Scientist: The target is an ester cyclase from Caulobacter: MSSDAAHEFIRRFTDFINSGDPKLAPELVSTDAIFHAPGTPAPLSGPDGYLELLAMLRSAFSDVRWVLEEAVAEGDKIAARFGMSGTNDGSFMGAPPTGKAFQVTSMAFYKLSGGKIVEERGLPDMLSILQQIGLVPQPS

The starting nanobody, numbered sequentially along its chain, is: QVQLVESGGGLVQPGGRLRLSCAASGFSISFLLMQWYRQSPGTERELVAAIYLFSGRIDYGDSVKGRFTISRDNAKTTVYLEMNSLKPEDTATYYCSAFDYGNRYWGRGTQVTVSS

Modelled complex:
């Protein structure tokens, strides 16, 4: 995949994850895709699985937003770095909402086939999210 | 426009049972997630139960595990909360919430009161 094609893909994907548009999911996510999300006991799969992951995040952070900051591509893989933000206005990890906002870095590797994601391994700065929204003490 | 209507609340004695229903109406929509929250005056809304409608995954709040059961009627987009072994601390307004492709919807709530 060319670098231009990879950057165009990841821009479209960023628009998708910010909108949750169900029409974009099957265009960008393979029916065979597997997602390794922190905090889920088993990988989610396919376009509908990805939409469920987004719904889970929005249920805790209704204004969750990703800003693409950097992407690099090699072969069939894209590595991306995002600014990720939200306000804790729903239950998260079993805790009541705190009303506090977060701003962190999130990173992910994507594997593509046929112009669609077939695998994602994401790693948001989860400890920082939990600290900023008040669910985990910040170090002193 | 989407409306969520809760029903089944009421007054019940400690140890009793209630079944709450949340019916969606107003148009054809595929929800991805439906939830029950509860709130007592002066407190934050607390998640009681959640059901993910594609995968079937279910989550419960710690205070209700083993006592409450969330379920759904796929044909009618109705979600239920079966509440057993009710305690006075379960007294609250119970709200249904649903998510589609980025929108959250709330019902008006139904009151549950557990008292002798």
């Amino acid at each position: 995949m060319s670098s231009d094609a990879a950057h165009e893909f990841i821009r479209r994907f960023t628009d998708f994850i910010n909108s949750g548009d169900p029409k974009l999911a099957p265009e960008l996510v393979s029916t065979d895709a597997i997602f390794h999300a922190p905090g889920t006991p088993a990988p989610l799969s396919g376009p509908d699985g990805y939409l469920e992951l987004l719904a889970m995040l929005r249920s805790a952070f209704s204004d969750v937003r990703w800003v693409l900051e950097e992407a690099v591509a090699e072969g069939d893989k894209i590595a991306a770095r995002f600014g990720m933000s939200g306000t804790n206005d729903g239950s998260f990890m079993g805790a009541p909402p705190t009303g506090k906002a977060f701003q962190v870095t999130s990173m992910a590797f994507y594997k593509l086939s046929g112009g669609k994601i077939v695998e994602e391994r994401g790693l948001p700065d989860m400890l920082s999210i939990l600290q900023q929204i008040g669910l985990v003490p910040q170090p002193s | 426009q989407v409306q969520l209507v809760e029903s089944g609340g009421g007054l019940v004695q400690p140890g009793g049972r209630l079944r709450l229903s949340c019916a969606a109406s107003g148009f054809s929509i595929s929800f991805l997630l439906m939830q029950w929250y509860r709130q007592s005056p002066g407190t934050e809304r607390e998640l009681v139960a959640a059901i993910y409608l594609f995968s079937g995954r279910i989550d419960y709040g710690d205070s209700v595990k083993g006592r409450f059961t969330i379920s759904r009627d796929n044909a009618k987009t109705t979600v239920y909360l079966e509440m057993n072994s009710l305690k006075p601390e379960d007294t609250a307004t119970y709200y249904c919430s649903a998510f589609d492709y980025g929108n959250r919807y709330w019902g008006r709530g139904t009151q549950v009161t557990v008292s002798s």

Colleague: All structures and outcomes here are computed, and none has been confirmed by experiment.

Scientist: What does Arg57Ser do in the binder's CDR2?

Colleague: It is predicted to bind more weakly than the starting design, which remains our template. Arg57 only grazes the target's Gly39, Thr40, Pro41 and Met56, yet with serine there the model cannot place the binder reliably. Arginine's reach or charge may matter more than those faint contacts suggest.

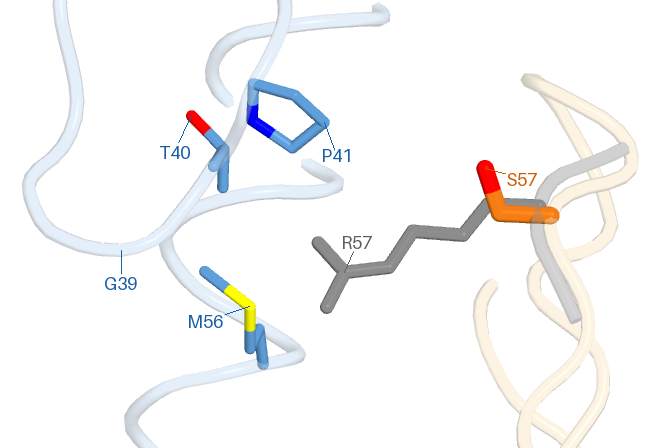
Arg57Ser near the target's Gly39, Thr40, Pro41 and Met56, with the old side chain gray, the new one orange and target residues blue. Here and below, any dashes link polar atoms that lie close in one sampled model; a bond that most other predictions lack is treated as absent in the text.

Scientist: And Arg57His at the same position?

Colleague: The predicted effect is negative, so arginine stays. Histidine does rest against the target's Pro41, but that evidently fails to make up for the change. Like serine, it is shorter than arginine and lacks its dependable positive charge, and either loss could be responsible.

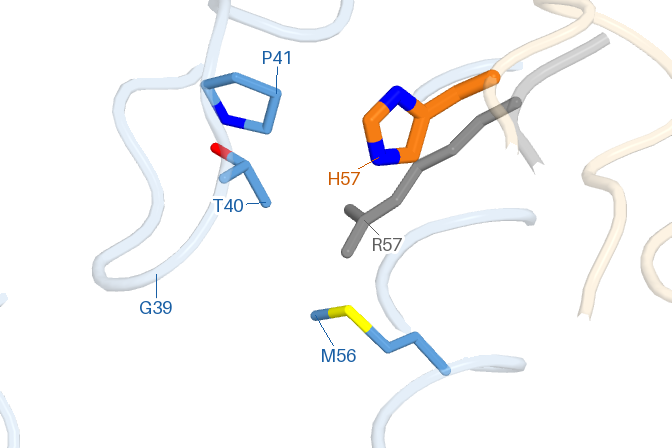
Arg57His beside the target's Gly39, Thr40, Pro41 and Met56.

Scientist: How does Leu33Phe fare in CDR1?

Colleague: It is predicted to be very damaging. Leu33 lies against Ala55 on a target helix, and the phenylalanine mutant has no dependable bound arrangement. Both side chains are hydrophobic, so I infer that the space is too tight for a rigid ring.

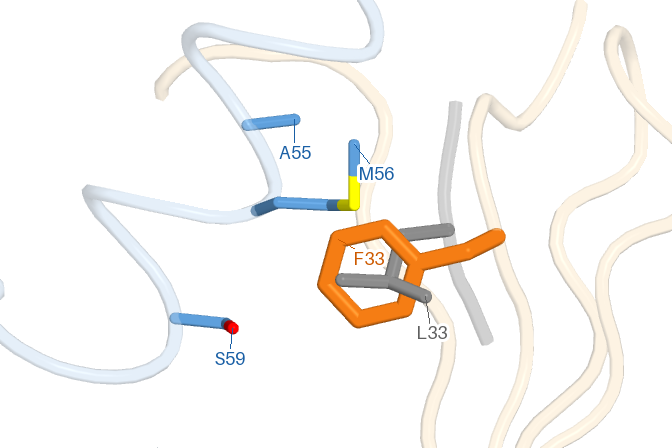
Leu33Phe with the target's Ala55, Met56 and Ser59.

Scientist: What about Phe54Leu in CDR2?

Colleague: This mutant is predicted to bind more tightly, and it becomes the template. Phenylalanine sits against the target's Asp48, Gly49 and Glu52. Leucine gives up Gly49 but keeps the others, along with the hydrogen bond from its backbone to Glu52. A smaller side chain may settle more comfortably against this acidic stretch of helix.

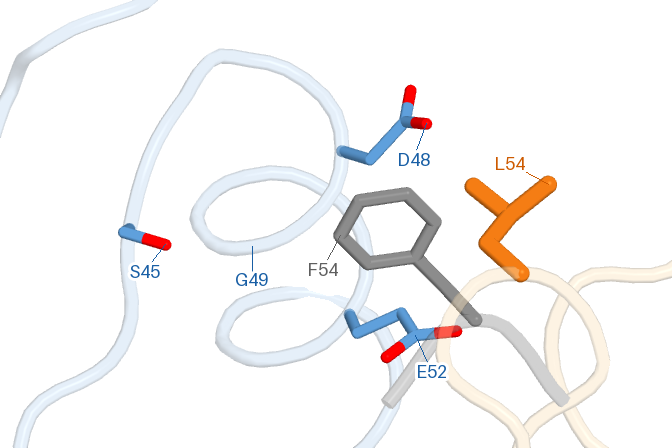
Phe54Leu with the target's Ser45, Asp48, Gly49 and Glu52.

Scientist: What happens with Tyr101Gly in CDR3?

Colleague: Predicted binding is much weaker. In the current template, Tyr101 nestles against the target's Ser19, Gly20, Leu51 and Leu54. With glycine, the complex becomes uncertain. Removing the ring probably leaves that patch uncovered, and may also loosen the loop.

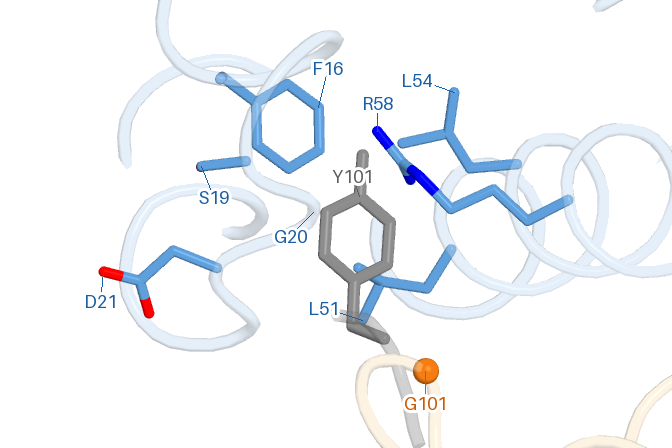
Tyr101Gly among the target's Phe16, Ser19, Gly20, Asp21, Leu51, Leu54 and Arg58.

Scientist: Back in CDR1, what does Leu32Ala do?

Colleague: The predicted effect is strongly negative. Leu32 covers the target's Leu51 and Ala55, a nonpolar patch about one helical turn long. The alanine mutant yields no trustworthy placement, presumably because a methyl group cannot span that patch.

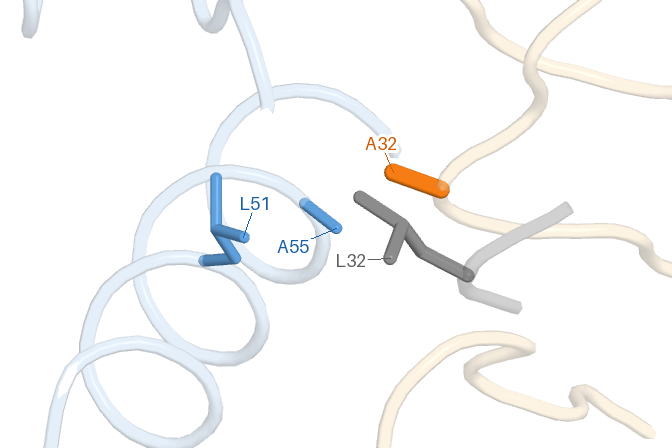
Leu32Ala opposite the target's Leu51 and Ala55.

Scientist: And Leu53His in CDR2?

Colleague: It is predicted to bind far more weakly, and the model is unsure how it would sit. Leu53 merely brushes the target's Glu52, so its contacts don't explain a loss this large. It might instead support the shape of the binder's own loop.

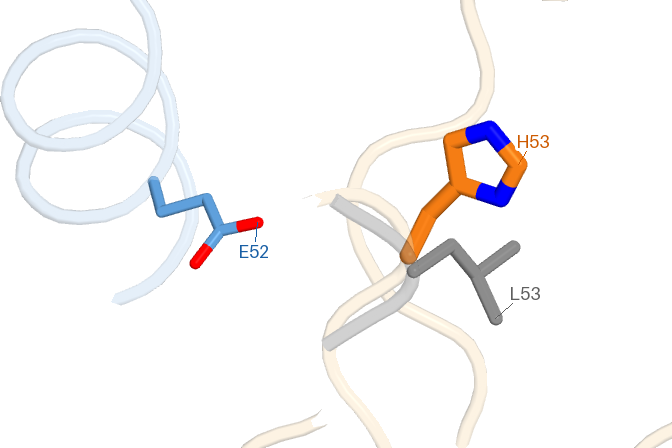
Leu53His near the target's Glu52.

Scientist: How about Ser55Pro, further along that loop?

Colleague: That is predicted to be severely damaging. The binder's Ser55 hydrogen bonds to the target's Glu52 through both its backbone and its side chain, while the mutant has no reliable docking position. Proline has neither a backbone NH nor a hydroxyl to offer a carboxylate, which is a likely cause. It could also distort the turn.

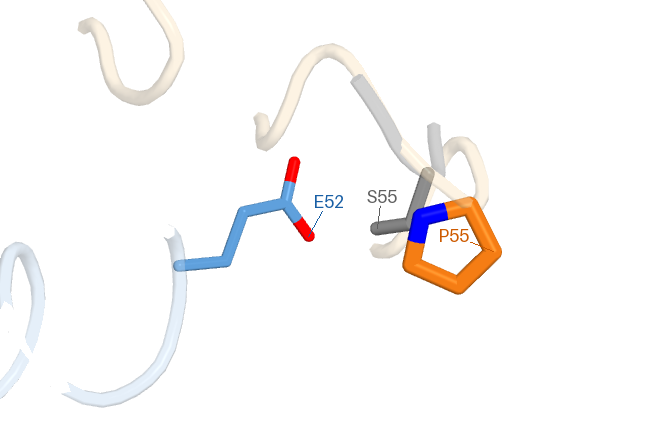
Ser55Pro, overlaid on the template's pose, beside the target's Glu52.

Scientist: What comes of Gly102Ala in CDR3?

Colleague: It is predicted to be advantageous, and it joins Phe54Leu in the template. Neither glycine nor alanine touches the target consistently here, and the neighboring Tyr101 even loses its contact with the target's Leu51. The contacts therefore don't account for the gain. Alanine restricts the backbone more than glycine does, so it may steady the loop.

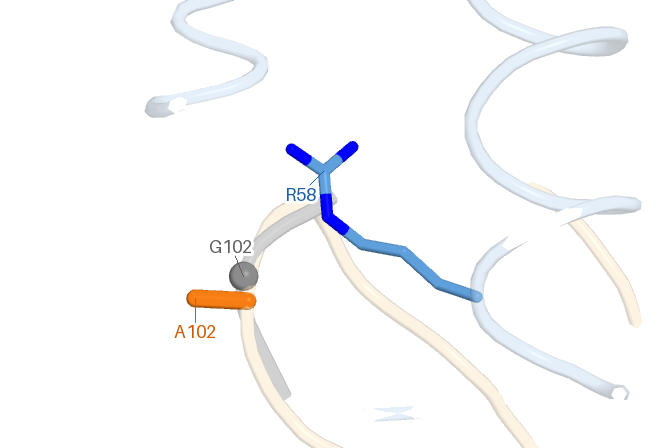
Gly102Ala with the target's Arg58.

Scientist: What does Leu33Arg do in CDR1?

Colleague: The mutant is predicted to bind much more weakly. Leucine's nonpolar contact with the target's Ala55 gives way to a complex the model cannot settle on. Arginine brings a charge to that spot and, like phenylalanine, is larger than leucine. Both results suggest a snug site suited to a medium aliphatic side chain.

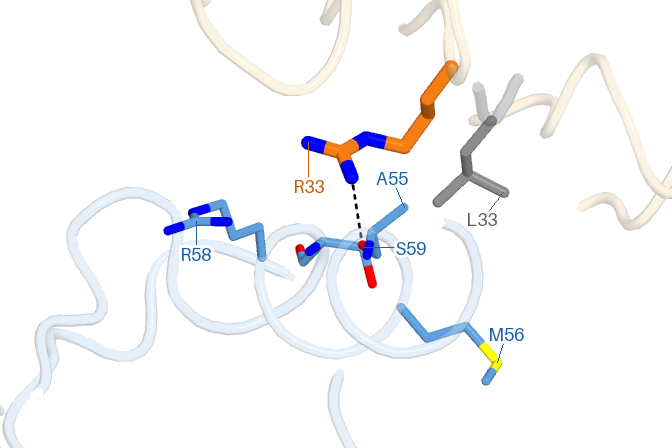
Leu33Arg with the target's Ala55, Met56, Arg58 and Ser59.

Scientist: And Arg104Lys in CDR3?

Colleague: Its predicted effect is sharply negative. Arg104 leans on the target's Ser59 and hydrogen bonds to the backbone of Ser59 and Asp89. Lysine loses those bonds and only skims Ser59. Since the charge is conserved, the likely requirement is arginine's broad guanidinium group, which can bridge separate backbone carbonyls.

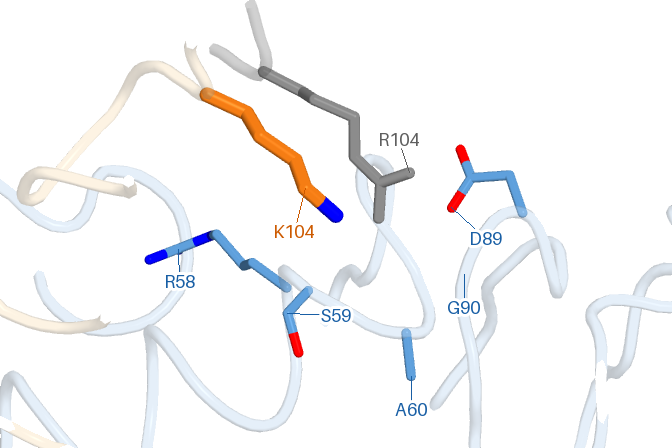
Arg104Lys with the target's Arg58, Ser59, Ala60, Asp89 and Gly90.

Scientist: How does Tyr101Trp turn out?

Colleague: It is predicted to be highly damaging. Tyr101 now rests on the target's Gly20 and Pro22. Tryptophan keeps those, adds Ser19 and Asp21, and gains a backbone hydrogen bond with the target's Arg58. The richer contacts don't explain the loss, although fitting the larger ring may strain CDR3 or shift the rest of the interface.

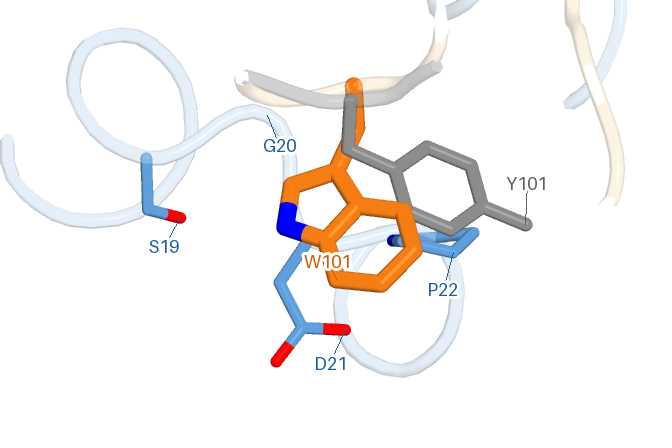
Tyr101Trp against the target's Ser19, Gly20, Asp21 and Pro22.

Scientist: What about Leu32Val in CDR1?

Colleague: Predicted binding is weaker, so leucine stays. Valine still meets the target's Ala55 but no longer reaches Leu51. The binder's Tyr101 picks up Leu51 instead, apparently without compensating. Together with the larger drop for alanine, this suggests that position 32 needs leucine's length.

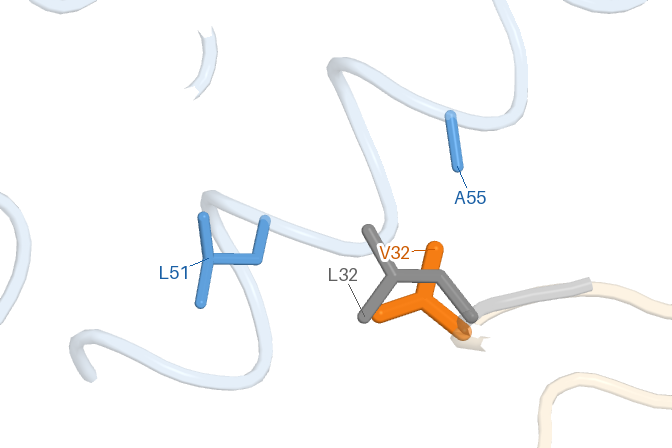
Leu32Val opposite the target's Leu51 and Ala55.

Scientist: What does Arg104Tyr give?

Colleague: A large predicted loss of binding. Arginine's hydrogen bonds to the target backbone at Ser59 and Asp89 have no clear replacement, as the mutant cannot be positioned with confidence. A tyrosine hydroxyl, like the lysine amine, seems a poor substitute for the guanidinium group.

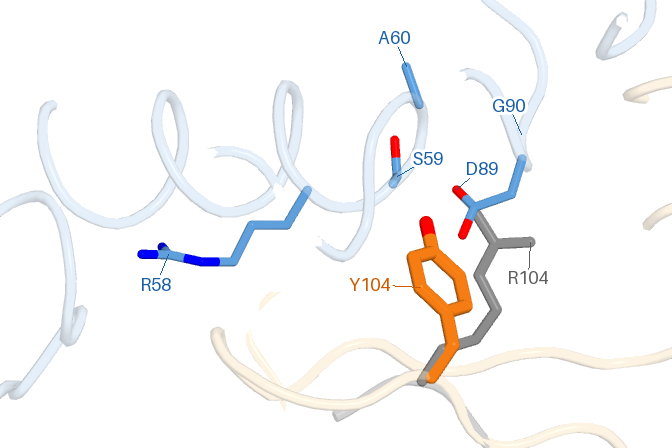
Arg104Tyr, overlaid on the template's pose, with the target's Arg58, Ser59, Ala60, Asp89 and Gly90.

Scientist: And Leu53Gly in CDR2?

Colleague: It is predicted to be very damaging, with no well-defined complex. Again, leucine's glancing contact with the target's Glu52 is too slight to explain it. Since both histidine and glycine do poorly, I suspect its hydrophobic bulk holds CDR2 in shape for the binder's Leu54 and Ser55 to engage Glu52.

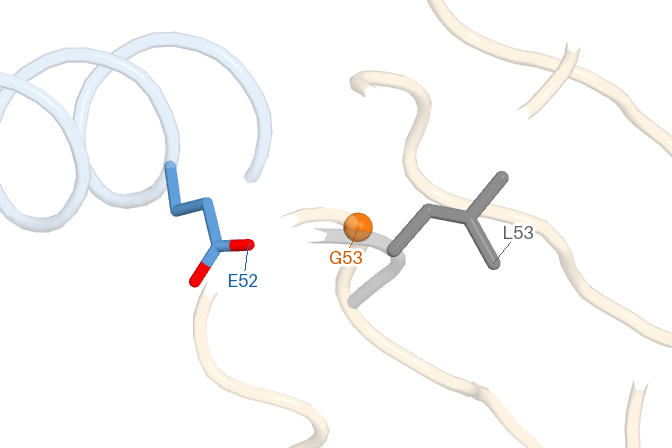
Leu53Gly near the target's Glu52.

Scientist: What is the effect of Tyr101His?

Colleague: This mutant is predicted to bind more tightly, and it becomes the template. Histidine lies against the target's Gly20 and Pro22 just as tyrosine does, so the contacts alone don't show why. Given the glycine and tryptophan results, a compact ring may cover this target loop while being easier to accommodate.

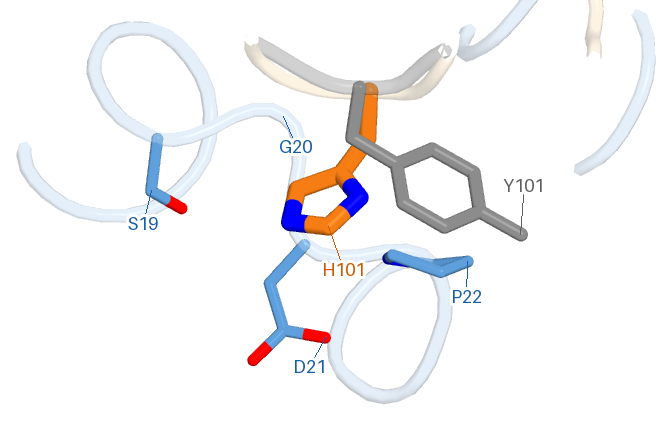
Tyr101His against the target's Ser19, Gly20, Asp21 and Pro22.

Scientist: And His101Gly from there?

Colleague: The predicted effect is strongly negative, so histidine is kept. Without the ring that meets the target's Gly20 and Pro22, the binder's placement becomes uncertain. That echoes Tyr101Gly and suggests the position needs a side chain to fill the space.

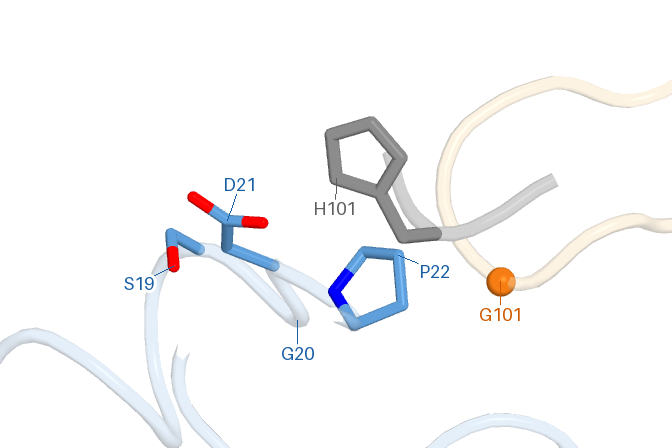
His101Gly with the target's Ser19, Gly20, Asp21 and Pro22.

Scientist: Which design comes out best overall?

Colleague: The one carrying Phe54Leu + Tyr101His + Gly102Ala. It is predicted to bind much more tightly than the starting nanobody, and its interface is modelled with confidence.

Its sequence is: QVQLVESGGGLVQPGGRLRLSCAASGFSISFLLMQWYRQSPGTERELVAAIYLLSGRIDYGDSVKGRFTISRDNAKTTVYLEMNSLKPEDTATYYCSAFDHANRYWGRGTQVTVSS

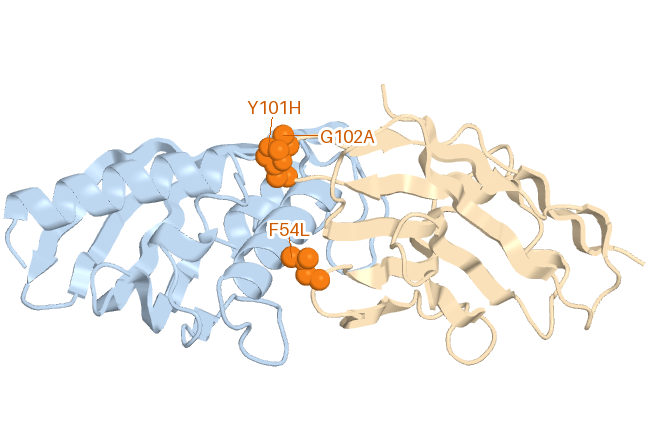
The whole final complex, with the target pale blue, the binder pale orange and the side chains that differ from the start as orange spheres.

Scientist: So what does this target want from a binder?

Colleague: The predictions favor a close fit along the target helix from Asp48 to Ser59. Leucines at binder positions 32 and 33 cover its nonpolar Leu51 and Ala55. In CDR2, leucine is preferred to phenylalanine at 54, and both its backbone and Ser55 hydrogen bond to the target's Glu52. In CDR3, the predictions favor histidine's compact ring at 101 against the target's Gly20 and Pro22, alanine over glycine at 102, and arginine at 104 to reach the target backbone at Ser59 and Asp89.

The binder's Tyr52 also meets the target's Glu52 and Met56, and its Phe99 meets Arg58 and Ser59. From the framework, Tyr37 and Leu47 contact the target's Ser91, and Glu44 contacts Pro96. None of these binder positions is varied here, so their preferences remain open.

The predictions argue against shortening the binder's Leu32, enlarging Leu33, putting proline at 55, using glycine or tryptophan at 101, and replacing Arg104, even with lysine. They also favor keeping its Leu53 and Arg57, though both hardly touch the target. Throughout, a side chain of suitable size and shape appears to matter more than added contacts.